# Pairing a minibinder with a strand of a bacterial acetyltransferase

The surface this binder covers is a strand near the N-terminus of a bacterial acetyltransferase, along with the loops at either end, a nearby strand and a spot on a helix. The binder, a 63-residue miniprotein, lays its fourth strand alongside. Nothing here is measured in a lab: every structure and outcome is a computed prediction.

Target: MRFGKFCSVAYGVKIGLNPHPINYVTTSPLFYMKRGGLVNEDLYDEYNEKVIIEHDVWIGANVLVKTGVRIGTGSIIAAGAVVTRDVPPYAIVGGVPSKIIKYRFERDVIDELLKSKWWEKDIQILKKHYRKITNPIEFLNSFNK

Starting binder: GIRYEMEQEGDNYFLELVDEDDPERNAYVIVTFDPDKRIPMVHFTNASLLQEAIDLALRAVHQ

Co-folded model of the target and the binder:
Amino acid sequence: MRFGKFCSVAYGVKIGLNPHPINYVTTSPLFYMKRGGLVNEDLYDEYNEKVIIEHDVWIGANVLVKTGVRIGTGSIIAAGAVVTRDVPPYAIVGGVPSKIIKYRFERDVIDELLKSKWWEKDIQILKKHYRKITNPIEFLNSFNK
Amino acid sequence: GIRYEMEQEGDNYFLELVDEDDPERNAYVIVTFDPDKRIPMVHFTNASLLQEAIDLALRAVHQ
Repeated sequence: MRFGKFCSVAYGVKIGLNPHPINYVTTSPLFYMKRGGLVNEDLYDEYNEKVIIEHDVWIGANVLVKTGVRIGTGSIIAAGAVVTRDVPPYAIVGGVPSKIIKYRFERDVIDELLKSKWWEKDIQILKKHYRKITNPIEFLNSFNK
Repeated sequence: GIRYEMEQEGDNYFLELVDEDDPERNAYVIVTFDPDKRIPMVHFTNASLLQEAIDLALRAVHQ
């Protein structure tokens, strides 16, 4: 898995859970992993899917994230959610399986935040404008003087 | 080498980590332990030295 900048990860989060195949005769690894001792070759490649967590993501407590998911910049994953699909930028998702509850901001504000790539800016520049962190439009205007 | 400064306030460990060989890896990390002290909650500027920050905080809480 990979994390972007400015992420927050609460306790009990499990990322990249290894799936069992659901379309084999059995879901038991004893019958698809050589190490199990019952078969002479590995029949399932379970490790090649990566989870990507972008920037400014807040993952709530006890969230489970399926392998192969991309969690978009600025998103919030409510506590206890099971994330089985990609999460769009600045979405708030929750539940089992997770669904979009709402977006943090109006679409035009989200677009400007994404265009700004504020998370890539030097941390010393970001610190200079900390008083504006509570208002995304004012914060963005700090970089367009 | 990796240098660090760590301050504790309650269950929170505030770390500044400096990679003298690669300053782009420098990071600020907050490690917070839940009441059970099992898996910490983390907040970070970047993930480059996250595992080192967690390891440092874990050693501190168990000493």

The binder's V42, F44 and T45 form backbone hydrogen bonds with the target's V9, C7 and F6. Among the binder's side chains, M41 meets the target's A10, H43 meets S8, F44 meets F3 and C7, and Y28 and T45 meet I123.

## The paired strand and its surroundings

Problem: Do the binder changes Y28F and A47K improve, impair or maintain binding?

Solution: They likely impair it greatly. Y28, on the third strand, rests against the target's I123, while loop residue A47 grazes the target's F3. With a hydroxyl removed and a long, charged side chain added, the binder has no reliable placement. Either change could be responsible.

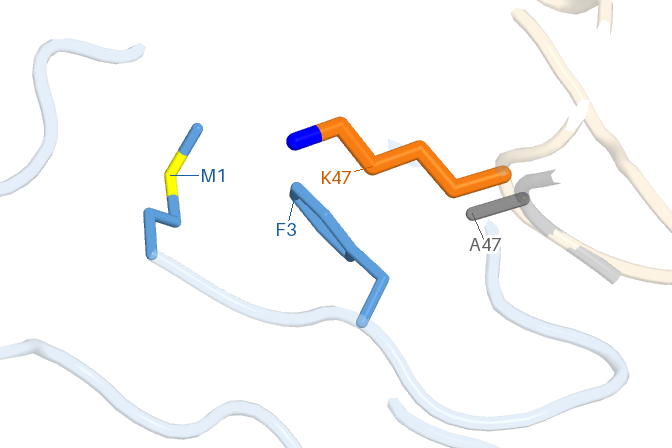
A47K near the target's M1 and F3, with the old side chain gray, the new one orange and target residues blue. Only one of the repeated predictions is pictured each time, with dashes for its possible hydrogen bonds; the text follows the consensus of the predictions, so the two can differ.

Problem: Would P40E, on the binder's fourth strand, disrupt binding?

Solution: No, it is predicted to enhance binding. Proline only brushes the target's V9, A10 and Y11, whereas glutamate forms a backbone hydrogen bond with Y11. The binder's M41 also gains contact with the target's S8, V9 and W58. Proline has no backbone NH, so replacing it plausibly extends the strand pairing. E40 is carried forward.

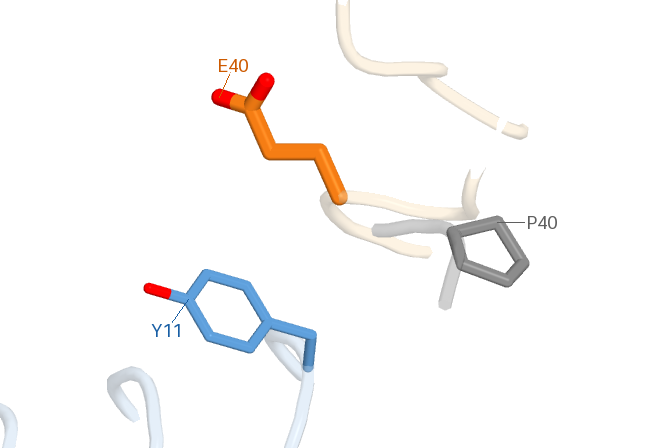
P40E beside the target's Y11, with the old binder laid onto the new pose.

## The side chains facing F3 and S8

Problem: Does the variant with F44M and N46S outperform the best design so far?

Solution: No, its predicted binding is far weaker. M44 keeps the backbone bonds but loses the ring's contacts with the target's F3, C7 and V9. In the following loop, S46 loses asparagine's faint touch on the target's G4 and F6. The missing ring is the likelier cause, though the changes come together.

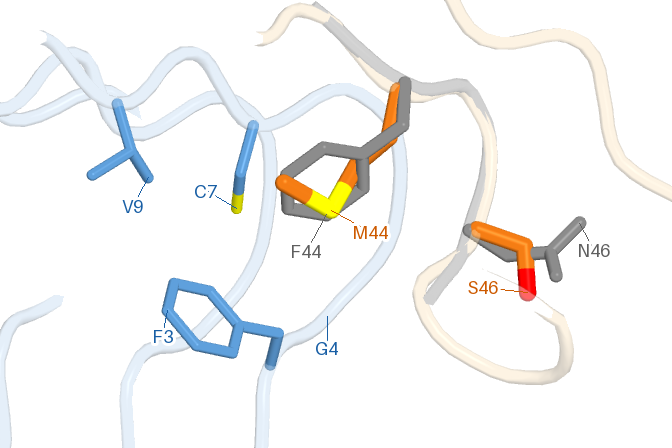
F44M and N46S with the target's F3, G4, C7 and V9.

Problem: Is F44N worth making on its own?

Solution: Probably not; predicted binding falls steeply. A small polar amide replaces the ring lying against the target's F3, C7 and V9, and no dependable pose emerges. This isolates position 44 and suggests that the greasy patch needs a large hydrophobic partner.

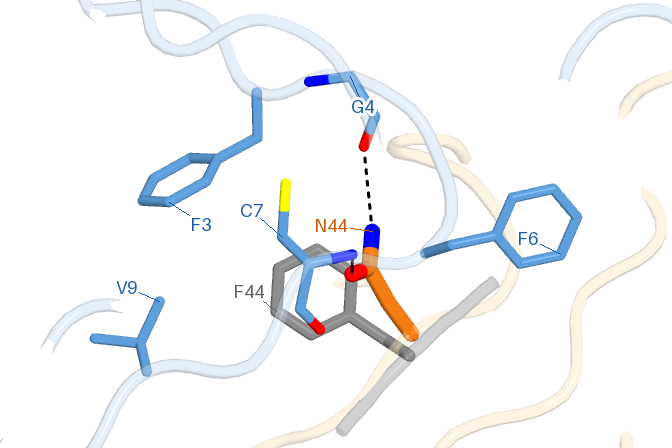
F44N with the target's F3, G4, F6, C7 and V9.

Problem: With M41L and F44L, is binding stronger or weaker?

Solution: Much weaker, by prediction. The binder's M41 lies across the target's S8, V9, A10 and W58, and F44 covers the F3 patch. With leucine at both, the placement becomes uncertain. Hydrophobicity alone seems insufficient in at least one of these spots.

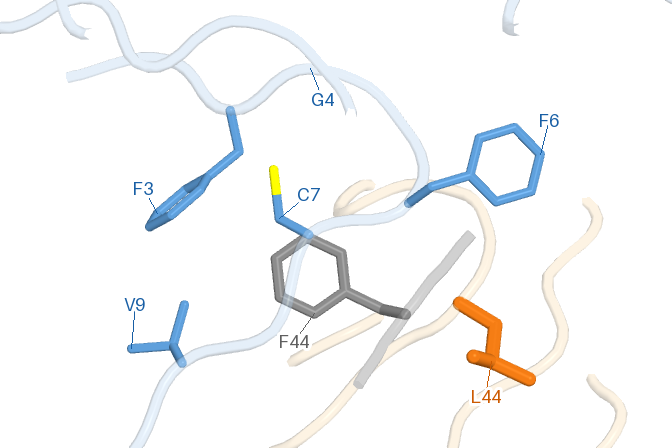
F44L near the target's F3, C7 and V9, with the variant laid onto the earlier design's pose.

Problem: Does H43N improve, impair or maintain binding?

Solution: It likely impairs it. Like histidine, asparagine touches and hydrogen-bonds to the target's S8. The binder's A47 gains contact with the target's F3, but M41 loses S8. Perhaps the larger histidine helps seat its neighbor on the strand.

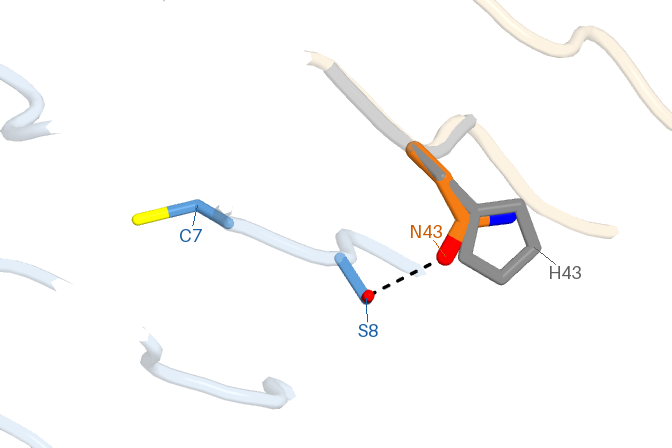
H43N beside the target's C7 and S8.

Problem: Would E40G with F44V disrupt binding?

Solution: Yes, severely, in the prediction. The complex is too uncertain to assign contacts. Glycine may loosen the strand where it pairs with the target's Y11, and valine is probably too short to cover the target's F3, C7 and V9.

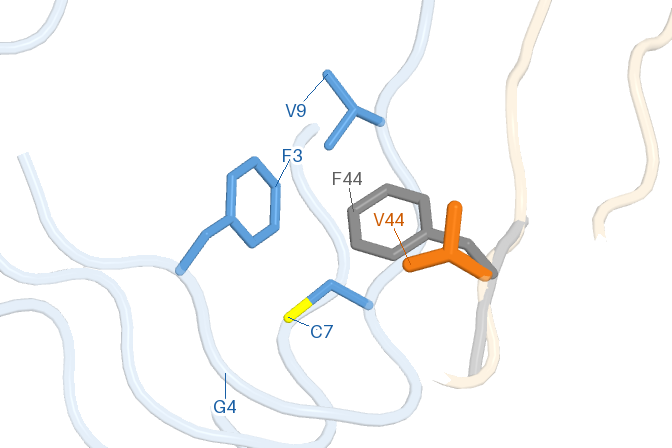
F44V with the target's F3, G4, C7 and V9.

## The strand ends and adjoining loops

Problem: Does the variant with E40D and T45D outperform the best design so far?

Solution: No, it is predicted to underperform. D40 keeps the backbone bond to the target's Y11. In the loop, D45 keeps the backbone bond and contact with the target's F6 but loses I123. A charge beside those hydrophobic residues may be costly, though E40D could contribute.

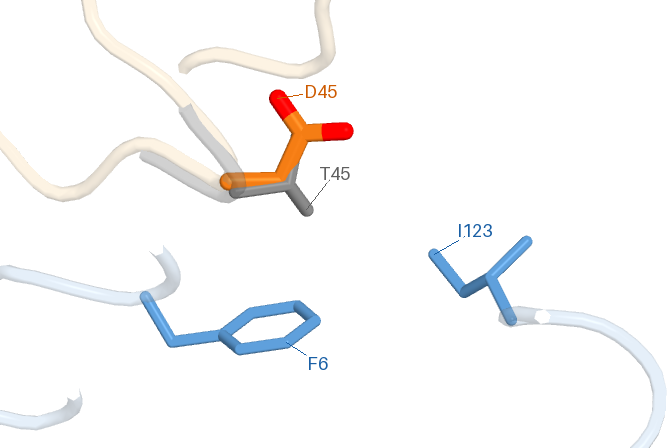
T45D with the target's F6 and I123.

Problem: Are I39Q and M41L worth making?

Solution: Probably not; a large drop in binding is expected. Loop position 39 only skims the target's Y11 with either residue. L41 keeps the target's V9 and A10 but loses S8 and W58, so branched leucine may lack methionine's reach.

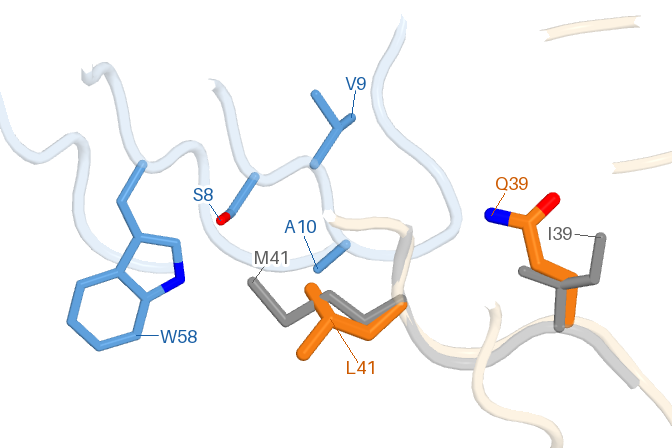
M41L and I39Q with the target's S8, V9, A10 and W58.

Problem: With F44V and T45L, is binding stronger or weaker?

Solution: Far weaker, as modelled, with no trustworthy pose. The ring against the target's F3 is gone, and a bulkier side chain replaces the threonine that meets F6 and I123. Losing the ring may be explanation enough, so this says little about L45.

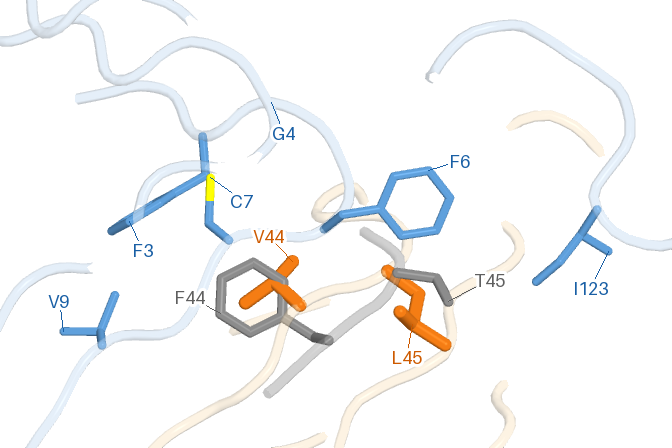
F44V and T45L with the target's F3, F6, C7, V9 and I123.

Problem: Do F44L and T45Q improve, impair or maintain binding?

Solution: They likely impair it badly, and the binder finds no settled position. Leucine lacks phenylalanine's flat face for the target's F3, and glutamine is longer than the threonine beside the target's F6. Their effects cannot be separated.

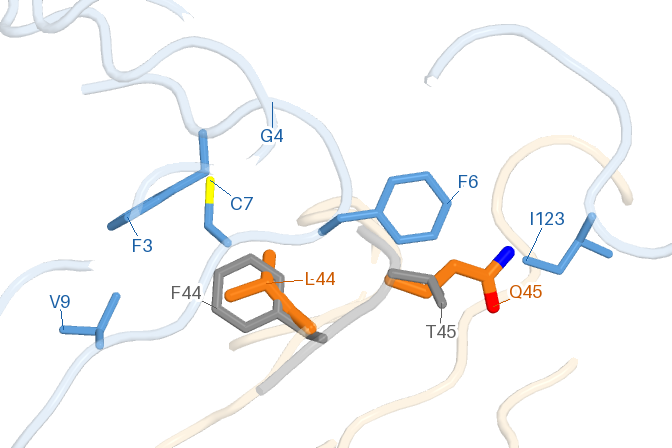
F44L and T45Q with the target's F3, F6, C7, V9 and I123.

## Along the strand from W58 to F3

Problem: Would M41W disrupt binding?

Solution: Yes, predicted binding weakens. Tryptophan meets the same target residues as methionine: S8, V9, A10 and W58. The contacts do not explain the drop, though the rigid ring may fit less comfortably.

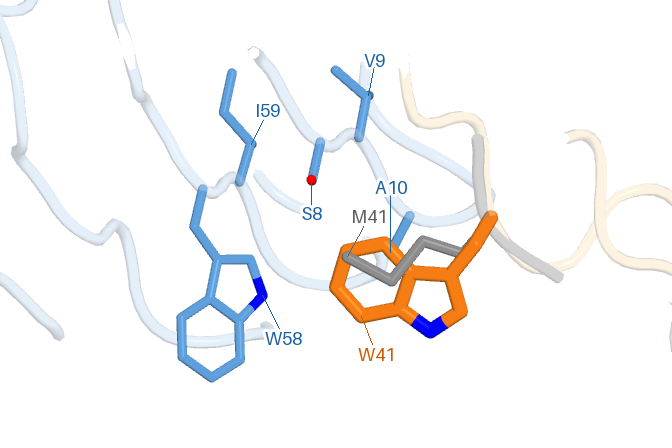
M41W with the target's S8, V9, A10, W58 and I59.

Problem: Does the variant with D36Y and H43N outperform the best design so far?

Solution: No, its computed binding is much weaker. Loop position 36 has no lasting target contact before or after, and N43 keeps its hydrogen bond to the target's S8. However, the binder's M41 loses S8 and W58, and T45 loses I123. The drop exceeds that of H43N alone, hinting at an indirect effect of D36Y.

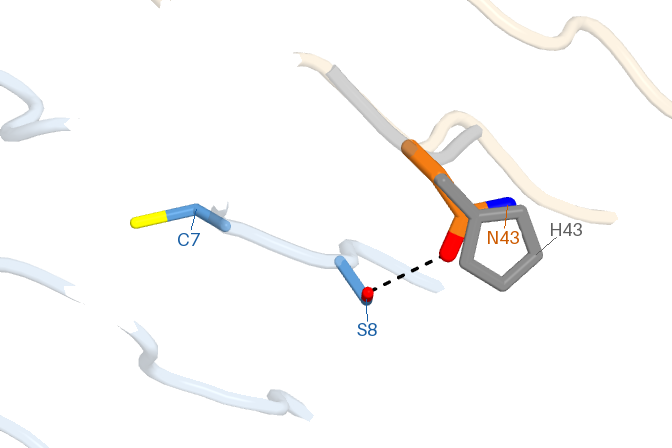
H43N with the target's C7 and S8.

Problem: Are M41L and T45I worth making?

Solution: Probably not; binding is predicted to fall sharply, leaving the pose unresolved. Leucine again replaces the methionine that reaches the target's W58, while isoleucine removes a hydroxyl and adds bulk beside the target's F6. Every L41 variant fares very poorly, but none tests it alone.

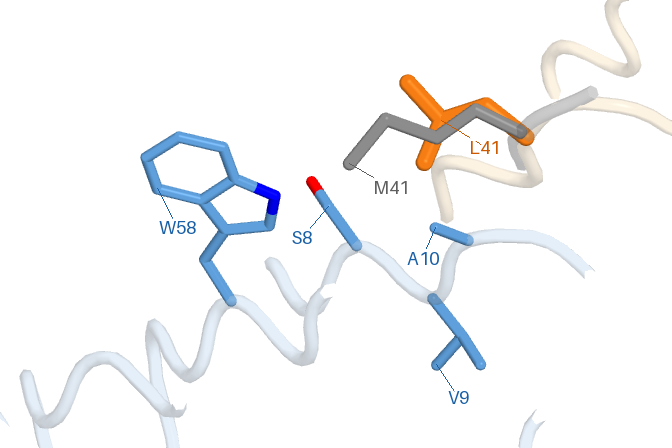
M41L with the target's S8, V9, A10 and W58.

Problem: With V42I, is binding stronger or weaker?

Solution: Neither; the predictions are about equal. Both residues suit a strand and make the same backbone bond with the target's V9, which may be why the extra carbon matters little. V42 stays.

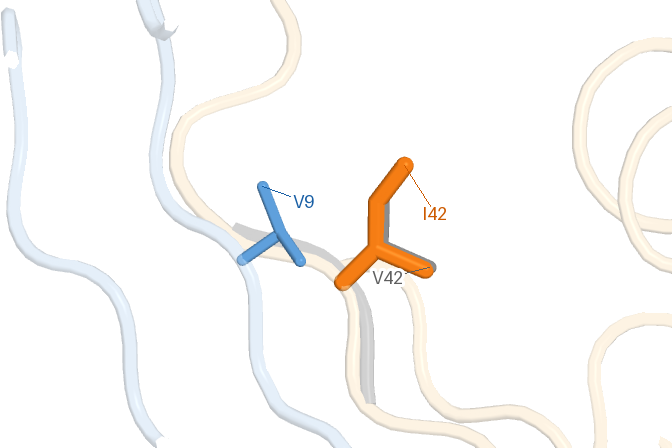
V42I beside the target's V9.

Problem: Do E40T and F44Y improve, impair or maintain binding?

Solution: They likely impair it. T40 still pairs with the target's Y11. Y44 keeps its backbone bonds and the target's F3 and C7, adds K5 and a hydrogen bond to the G4 backbone, but loses V9. The binder's T45 also loses I123. The drop is milder than in any variant without a ring at 44, suggesting that aromaticity helps.

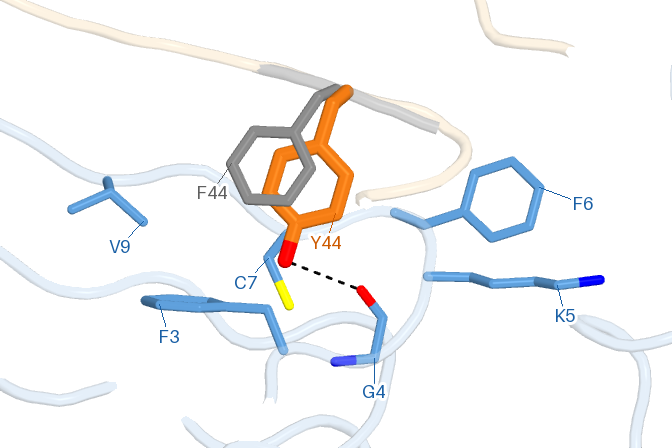
F44Y with the target's F3, G4, K5, C7 and V9.

Problem: Would M41E with T45S disrupt binding?

Solution: No, predicted binding improves. E41 gives up the target's S8, keeps V9 and A10, and hydrogen-bonds to W58. Its unbranched stem can plausibly lie where methionine does while its carboxylate accepts a bond from the indole NH. S45 keeps the backbone bond and contact with the target's F6 but loses I123. Neither change is tested alone, and both are kept.

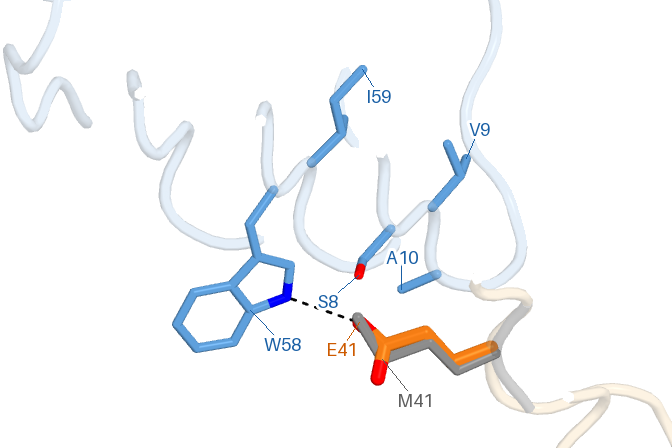
M41E with the target's S8, V9, A10, W58 and I59.

## The whole interface

The best design overall carries P40E, M41E and T45S. Its predicted binding is far better than the starting binder's, and its interface is modelled with confidence.

Final binder: GIRYEMEQEGDNYFLELVDEDDPERNAYVIVTFDPDKRIEEVHFSNASLLQEAIDLALRAVHQ

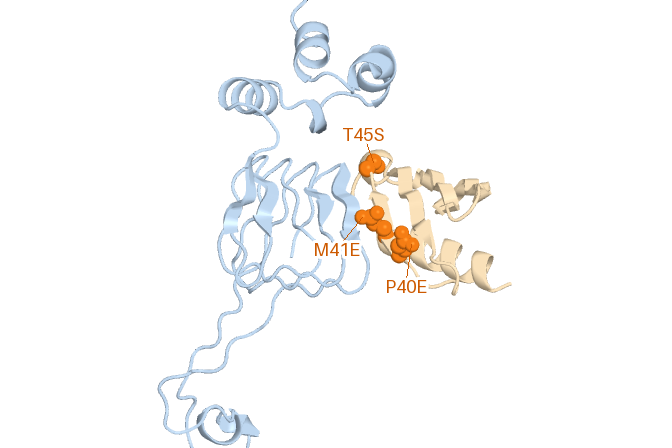
The final complex, with the target pale blue, the binder pale orange and the side chains that differ from the start as orange spheres.

The predictions favor a binder whose positions 40 to 45 pair backbone to backbone with the target from Y11 to F6. Glutamate serves better than proline at 40, and valine or isoleucine suits 42.

Among side chains, they favor phenylalanine at 44 against the target's F3, C7 and V9, and histidine over asparagine at 43 beside S8. Position 41 does best with a long, unbranched residue reaching the target's W58, notably glutamate when accompanied by serine at 45. That small serine keeps contact with the target's F6, while the binder's Y28 covers I123.

They argue against losing the ring at 44 and against tryptophan at 41. Leucine at 41 and larger or charged residues at 45 also look unfavorable, though these appear only alongside other changes.